Interviewer: The target is the bacterial ribosomal processing cysteine protease Prp: MIDIQFQSEGSNIMSVTITGHADAGPYGYDIVCSAVSALSIGTVNSLSEIAEIHLDVNSAEESGGYLKFTIPTDITQKQMETSQILLKSLQLSLNSIEEEYSEYVNINSL

The starting binder is a nanobody: QVQLQESGGGLVQPGGSLRLSCAASGSLFLIYIMGWYRQTPGNQRELVATIRSSGRTEYADSLKGRFTISRENAENTVYLQMNSLKPEDTAIYYCKYYTEFLGGEVLAYWGQGTQVTVSS

Co-folded model of the target and the binder:
Amino acid sequence: MIDIQFQSEGSNIMSVTITGHADAGPYGYDIVCSAVSALSIGTVNSLSEIAEIHLDVNSAEESGGYLKFTIPTDITQKQMETSQILLKSLQLSLNSIEEEYSEYVNINSL
Amino acid sequence: QVQLQESGGGLVQPGGSLRLSCAASGSLFLIYIMGWYRQTPGNQRELVATIRSSGRTEYADSLKGRFTISRENAENTVYLQMNSLKPEDTAIYYCKYYTEFLGGEVLAYWGQGTQVTVSS
């Protein structure tokens, strides 16, 4: 099971937490893990390169099953707007994966 | 973007040593893996060694004990110390910079490669 949590302040997504088991799962789990990992890591890099923000990123290298990234509060309005477009794009894509693979993916918004 | 520059290859006699280096620059990740792969003509690239941002290392089983990967944190540079070189170690050695999440490799970058030739 891949658990995804979006944490918001008002209308702005401020952090994303993704947890899951990196090894051994039912058939098709590897495909879903690959999709979630590509989208999440791609979004982290896009936030840094396109929104030009310094992300706070936490990961568990040994397990490979935890990623949390947080939008800093001391950024410009333009940086925040760009970040929200990228984060909402991630959310849309992950929701589509959850709809097809709800037995493997769970998304919560707080 | 991440850019990788390898150096240190060359011609060496059997039993000799070489030290390869790879400098990473550009938009570097906080959490990453760097490593060395090698390729002979007509074959796929094979793992030689990796080092994670945490310092944890991994080696191809056949090369353990002869090759050592290390890192200099301040310069984002990794080194491959190759000892007791054999003719079968002749290959192009590539530096790789990537990350992993949920068991998958993400956002891999490759260097241009550096030739190592071990010949009597």

Where do they meet?

Designer: The site combines a helical stretch around target S37, I41 and N45, strands carrying I18, V57 and L67, and loops including G20, E61 and G64. The binder's CDR3 reaches in with F101, L102 and V106, CDR1 lies by target N45 and V57, and CDR2 faces target E61 and E62. Numbering is sequential along each chain, not an antibody scheme. All structures and effects on binding here are computed, not measured.

Interviewer: Edits always name binder residues, and each round is compared with the reference, the leading design at that point. What do L30G and G104S do?

Designer: The pair ranks better and becomes the reference. In CDR1, L30 only grazes target L55 and V57, and glycine gives that up. In CDR3, S104 adds a hydrogen bond and close contact with target S34, where glycine had neither. Binder F29 also gains target I41 and V44. The new hydrogen bond plausibly helps, but neither edit is tested alone.

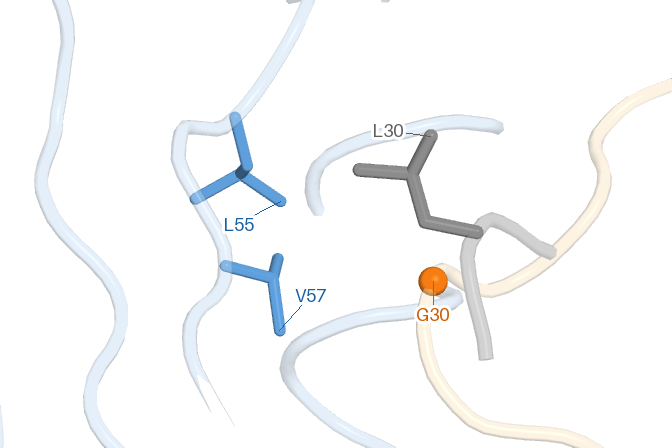
L30G beside target L55 and V57, with the old side chain gray, the new one orange and target residues blue. Each close-up shows one of several predicted models, with close polar atoms joined by dashes; only those that persist from model to model count as bonds in the text.

Interviewer: What about R56T, in CDR2?

Designer: It is predicted to be harmless, and the reference stays. Arginine's salt bridge to target E62 becomes a hydrogen bond from threonine, so the charge pair seems dispensable.

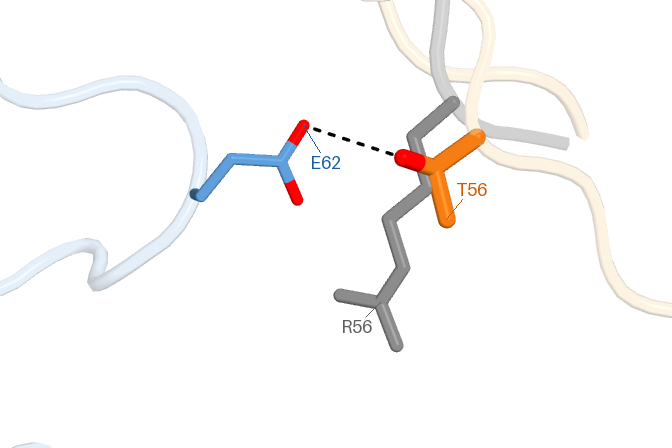
R56T beside target E62.

Interviewer: And G30V with R52T?

Designer: The ranking holds level, so neither is kept. V30 reaches target V44, and in CDR2, T52 hydrogen-bonds to target E61, which arginine only brushed. Binder F29 loses target I41 and V44, however, so gains and losses may cancel.

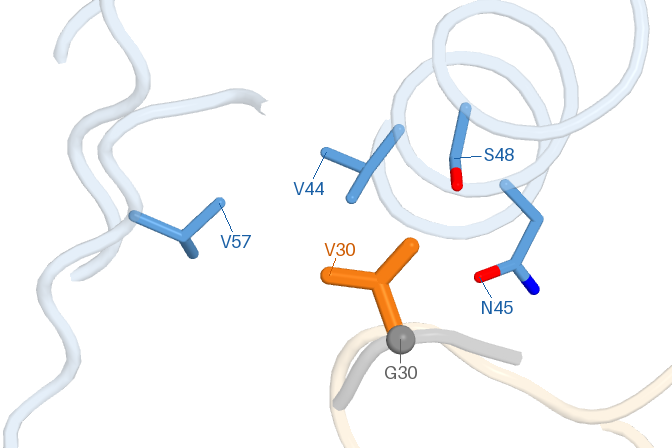
G30V with target V44, N45, S48 and V57, the old binder laid onto the new pose.

Interviewer: What does L107F do in CDR3?

Designer: Predicted affinity is about unchanged, and the reference stands. Leucine lies against target I41 and N45, whereas the ring covers A38, I41 and G42. Alanine and glycine leave room on a helix for a flat ring, but here it trades one patch for another.

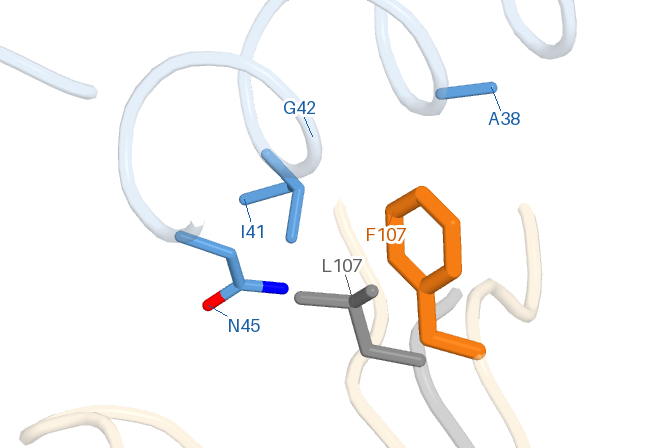
L107F with target A38, I41, G42 and N45.

Interviewer: Suppose R52T and L107F go in together?

Designer: The design ranks about the same and is set aside. T52 again hydrogen-bonds to target E61, and F107 covers the same helical patch. Binder I31 and S54 lose their contacts with E61, so that glutamate seems merely to change partners.

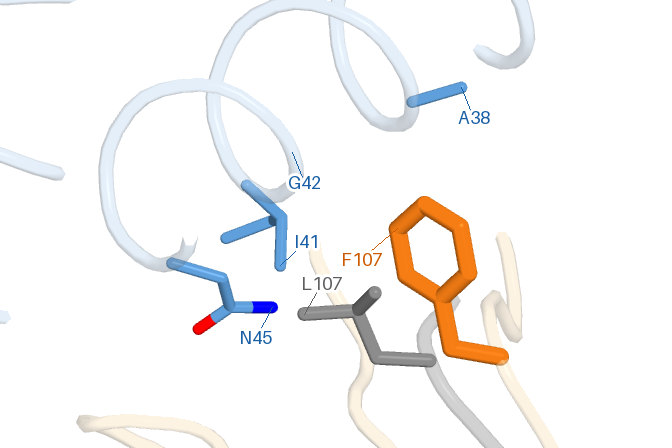
L107F against target A38, I41, G42 and N45.

Interviewer: How do R56Y, T99E and Y109R fare?

Designer: They rank worse and are dropped. Tyrosine 56 loses the salt bridge to target E62 and replaces it with nothing. In CDR3, E99 presses a charged side chain against hydrophobic target I41, while R109 loses tyrosine's faint touch on target N45. The mismatch at 99 is a possible cause, though the effects cannot be separated.

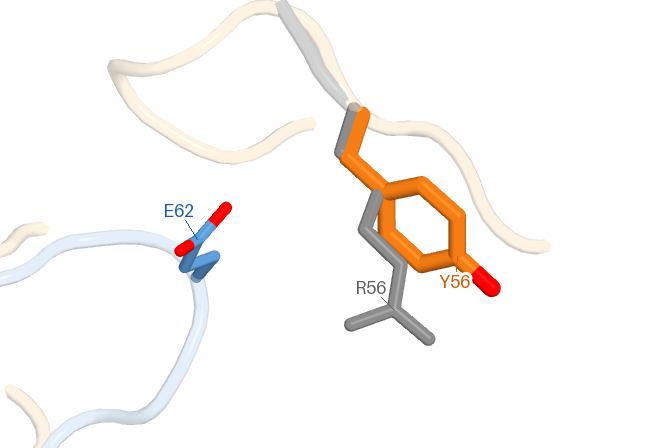
R56Y near target E62.

Interviewer: What happens with S54A and F101R?

Designer: The design ranks far worse, with no reliable placement on the target. In the reference, S54 makes a backbone hydrogen bond to target E61, and F101 nestles among target I18, S37, I41, Y66, L67 and the glycines at 64 and 65. Putting a charge into that largely hydrophobic pocket is the likelier problem. Both edits are discarded.

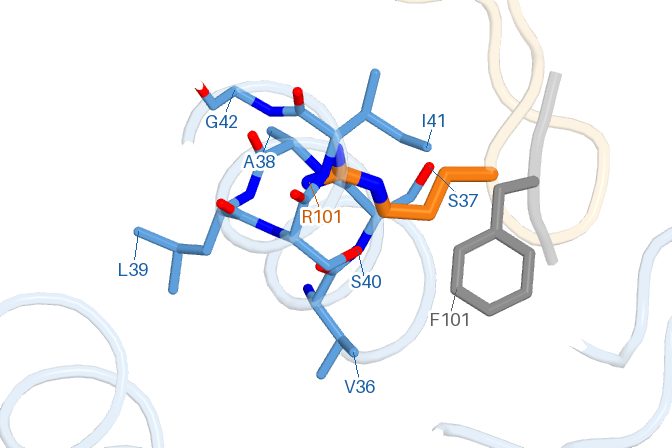
F101R with target V36 through G42, the variant laid onto the earlier design's pose.

Interviewer: And S54G alone?

Designer: It is predicted to be harmless, though it isn't adopted. Glycine keeps the backbone hydrogen bond to target E61. The serine side chain therefore looks optional, which strengthens the suspicion about arginine at 101.

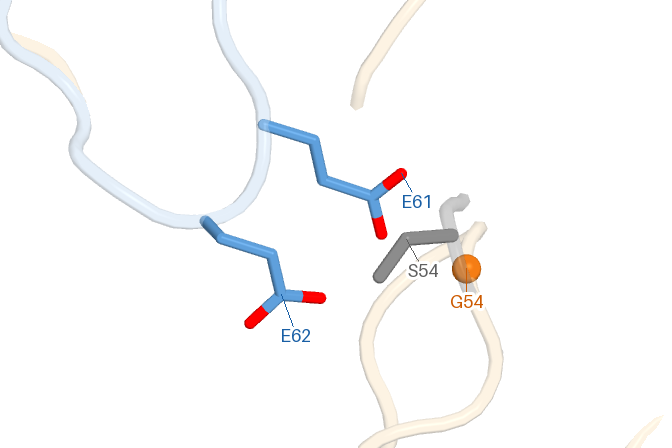
S54G beside target E61 and E62.

Interviewer: What comes of combining G30V, R56T and L107F?

Designer: This design is predicted to bind more tightly, and it becomes the reference. V30 now meets target V44 and V57, neighbouring I31 gains V57, and F107 covers target A38, I41 and G42. T56 has no lasting contact in this model. Broader hydrophobic coverage may explain the gain, but each edit appeared earlier without improving the ranking, so the credit belongs to the combination.

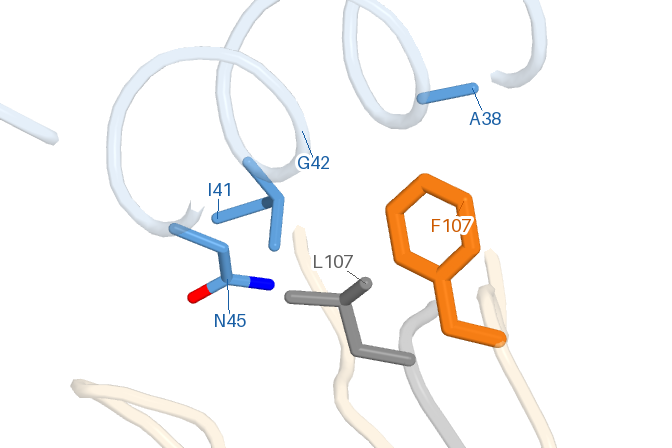
L107F alongside target A38, I41, G42 and N45.

Interviewer: Next come I31F, S54T and F107L.

Designer: They leave the ranking about where it is and aren't retained. F31 leaves target V57 for S59, E61 and L67. T54 rests on target E61 and moves its hydrogen bond to E62, while L107 returns to target I41 and N45. These positions appear to allow alternative arrangements.

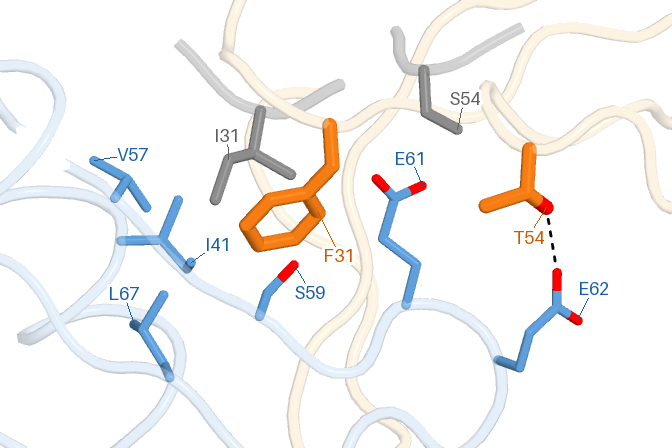
I31F and S54T with target I41, V57, S59, E61, E62 and L67.

Interviewer: What about L28N, L102W and F107E?

Designer: They rank far worse and are dropped, the model finding no convincing complex. L28 in CDR1 has no stable contact to lose. L102, though, fits among target I2, G20, C33 and V36, with a backbone-to-backbone hydrogen bond to G64. Tryptophan may be too bulky there, and glutamate at 107 would face a nonpolar patch. Either could be responsible.

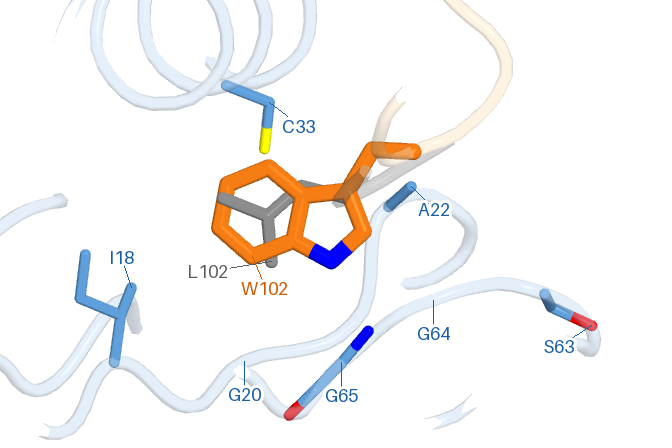
L102W with target I18, G20, A22, C33, S63, G64 and G65.

Interviewer: And R52I, L102D and F107L?

Designer: This set also ranks far worse, without a dependable pose, and is discarded. Leucine at 107 has been tolerated, as has replacing R52, which lies against target E61, although not with isoleucine. That points toward aspartate at 102, a charge in leucine's hydrophobic niche, without isolating it.

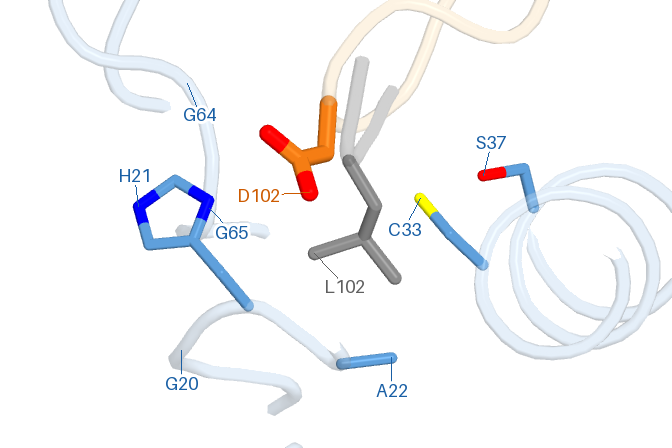
L102D with target G20, H21, A22, C33, S37, G64 and G65.

Interviewer: How about S27K, R52K and F107I?

Designer: Predicted affinity falls, so the reference stays. In CDR1, K27 only skims target E49, as serine did. K52 keeps contact with target E61 and adds a hydrogen bond to its backbone. The clearest loss is at 107, where isoleucine no longer engages the target helix. Its branching near the backbone may suit that surface less than leucine or phenylalanine does.

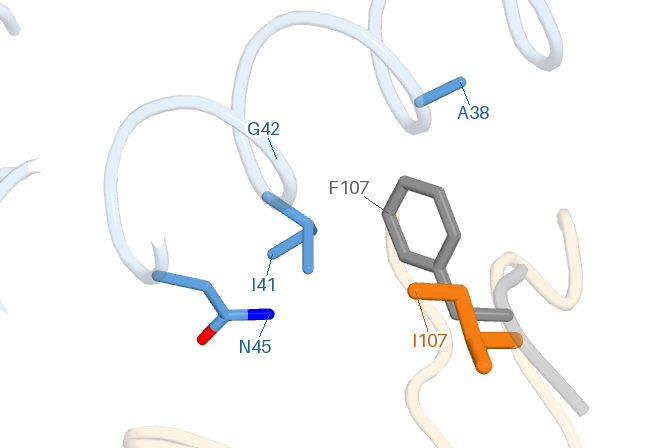
F107I near target A38, I41, G42 and N45.

Interviewer: What does L102G do by itself?

Designer: It ranks far worse, yields no trustworthy pose and is not kept. Glycine removes the side chain that meets target I2, G20, C33 and V36. It could still hydrogen-bond through its backbone, so leucine probably matters by filling the niche and steadying the loop. This single edit isolates the importance of 102.

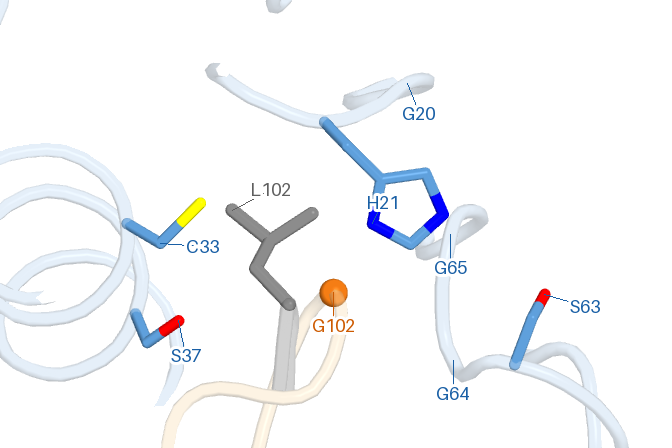
L102G with target G20, H21, C33, S37, S63, G64 and G65.

Interviewer: And T99S?

Designer: Predicted affinity rises, making this the new reference. Threonine sits against target I41, while serine, a methyl group smaller, hardly reaches it. The contacts don't explain the gain, though a little extra room might let CDR3 settle more comfortably.

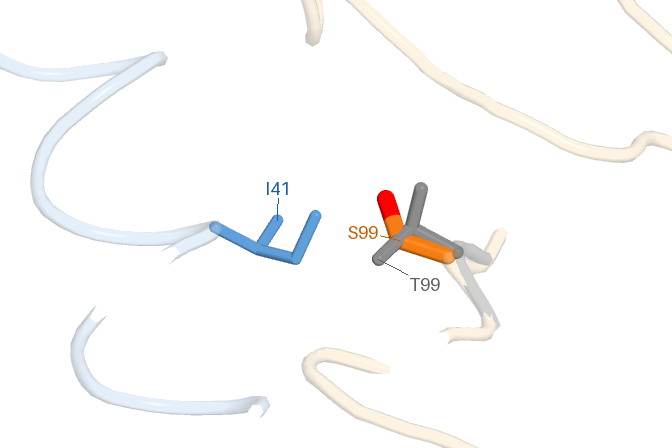
T99S beside target I41.

Interviewer: What is the effect of F101N?

Designer: It is predicted to be harmful and is dropped. Asparagine keeps the backbone hydrogen bond to target S37, still touches I41 and L67, and adds a hydrogen bond to S40. But it loses target I18, G64, G65 and Y66. The new polar bond apparently cannot make up for a less well filled pocket.

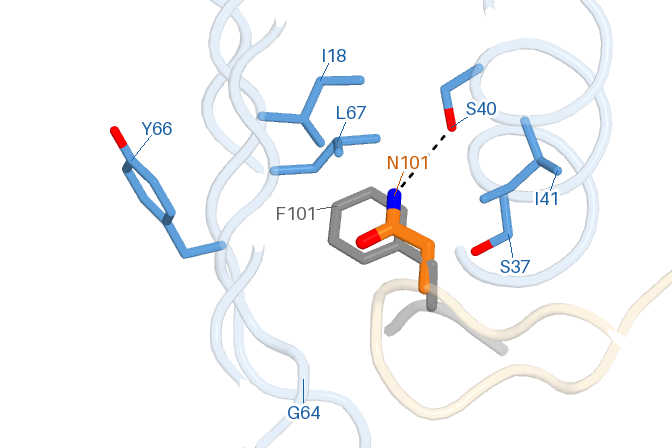
F101N with target I18, S37, S40, I41, G64, Y66 and L67.

Interviewer: And F101P?

Designer: That ranks far worse, so phenylalanine stays. Proline touches target S37, I41 and L67 but loses I18, Y66 and the backbone bond to S37. Binder L102 and S104 also lose their hydrogen bonds to target G64 and S34, although new backbone bonds form to target G65 and A22. Proline is small, rigid and lacks a backbone NH, so it probably both underfills the pocket and reshapes the loop.

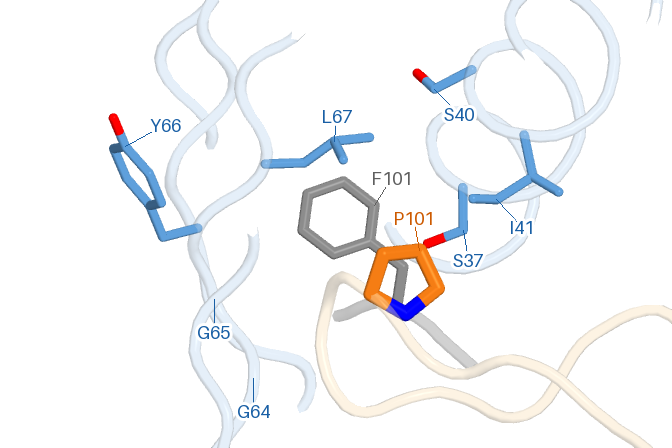
F101P with target S37, S40, I41, G64, G65, Y66 and L67.

Interviewer: Which design leads overall?

Designer: The one from the T99S round, which carries L30V, R56T, T99S, G104S and L107F relative to the start. It ranks far better than the starting nanobody, and its predicted interface is moderately confident. Its sequence is: QVQLQESGGGLVQPGGSLRLSCAASGSLFVIYIMGWYRQTPGNQRELVATIRSSGTTEYADSLKGRFTISRENAENTVYLQMNSLKPEDTAIYYCKYYSEFLGSEVFAYWGQGTQVTVSS

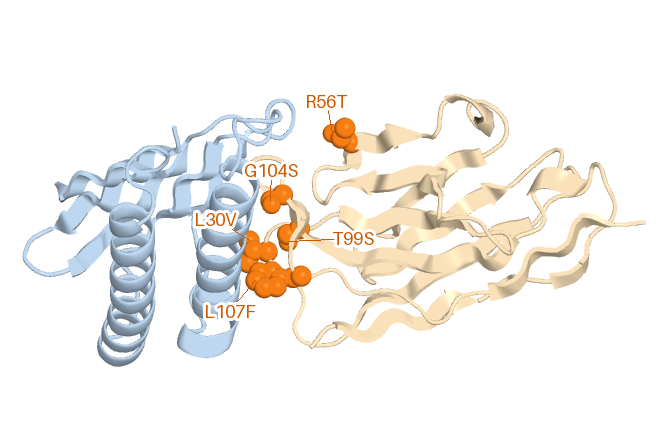
The final complex, with the target pale blue, the binder pale orange and side chains that differ from the start as orange spheres.

Interviewer: So what does this target want from a binder?

Designer: Above all, the predictions favor two hydrophobic anchors in CDR3: phenylalanine at 101, filling the pocket by target I18, I41 and L67, and leucine at 102, beside target C33 and V36. Both also make backbone hydrogen bonds, to target S37 and G64 respectively.

Around them, the favored design has a small serine at 99, another at 104 bonding to target S34, and V106 and F107 covering the target helix. Valine at 30 meets target V44 and V57. The evidence for 30, 104 and 107 comes from combinations. CDR2 is more forgiving, accepting several residues beside target E61 and E62 without needing a salt bridge.

The predictions argue against shrinking either anchor or putting proline at 101. Less directly, they disfavor charge at either anchor, tryptophan at 102, glutamate at 99 or 107, and isoleucine at 107. Here, a well-filled hydrophobic pocket appears to be worth more than an extra hydrogen bond.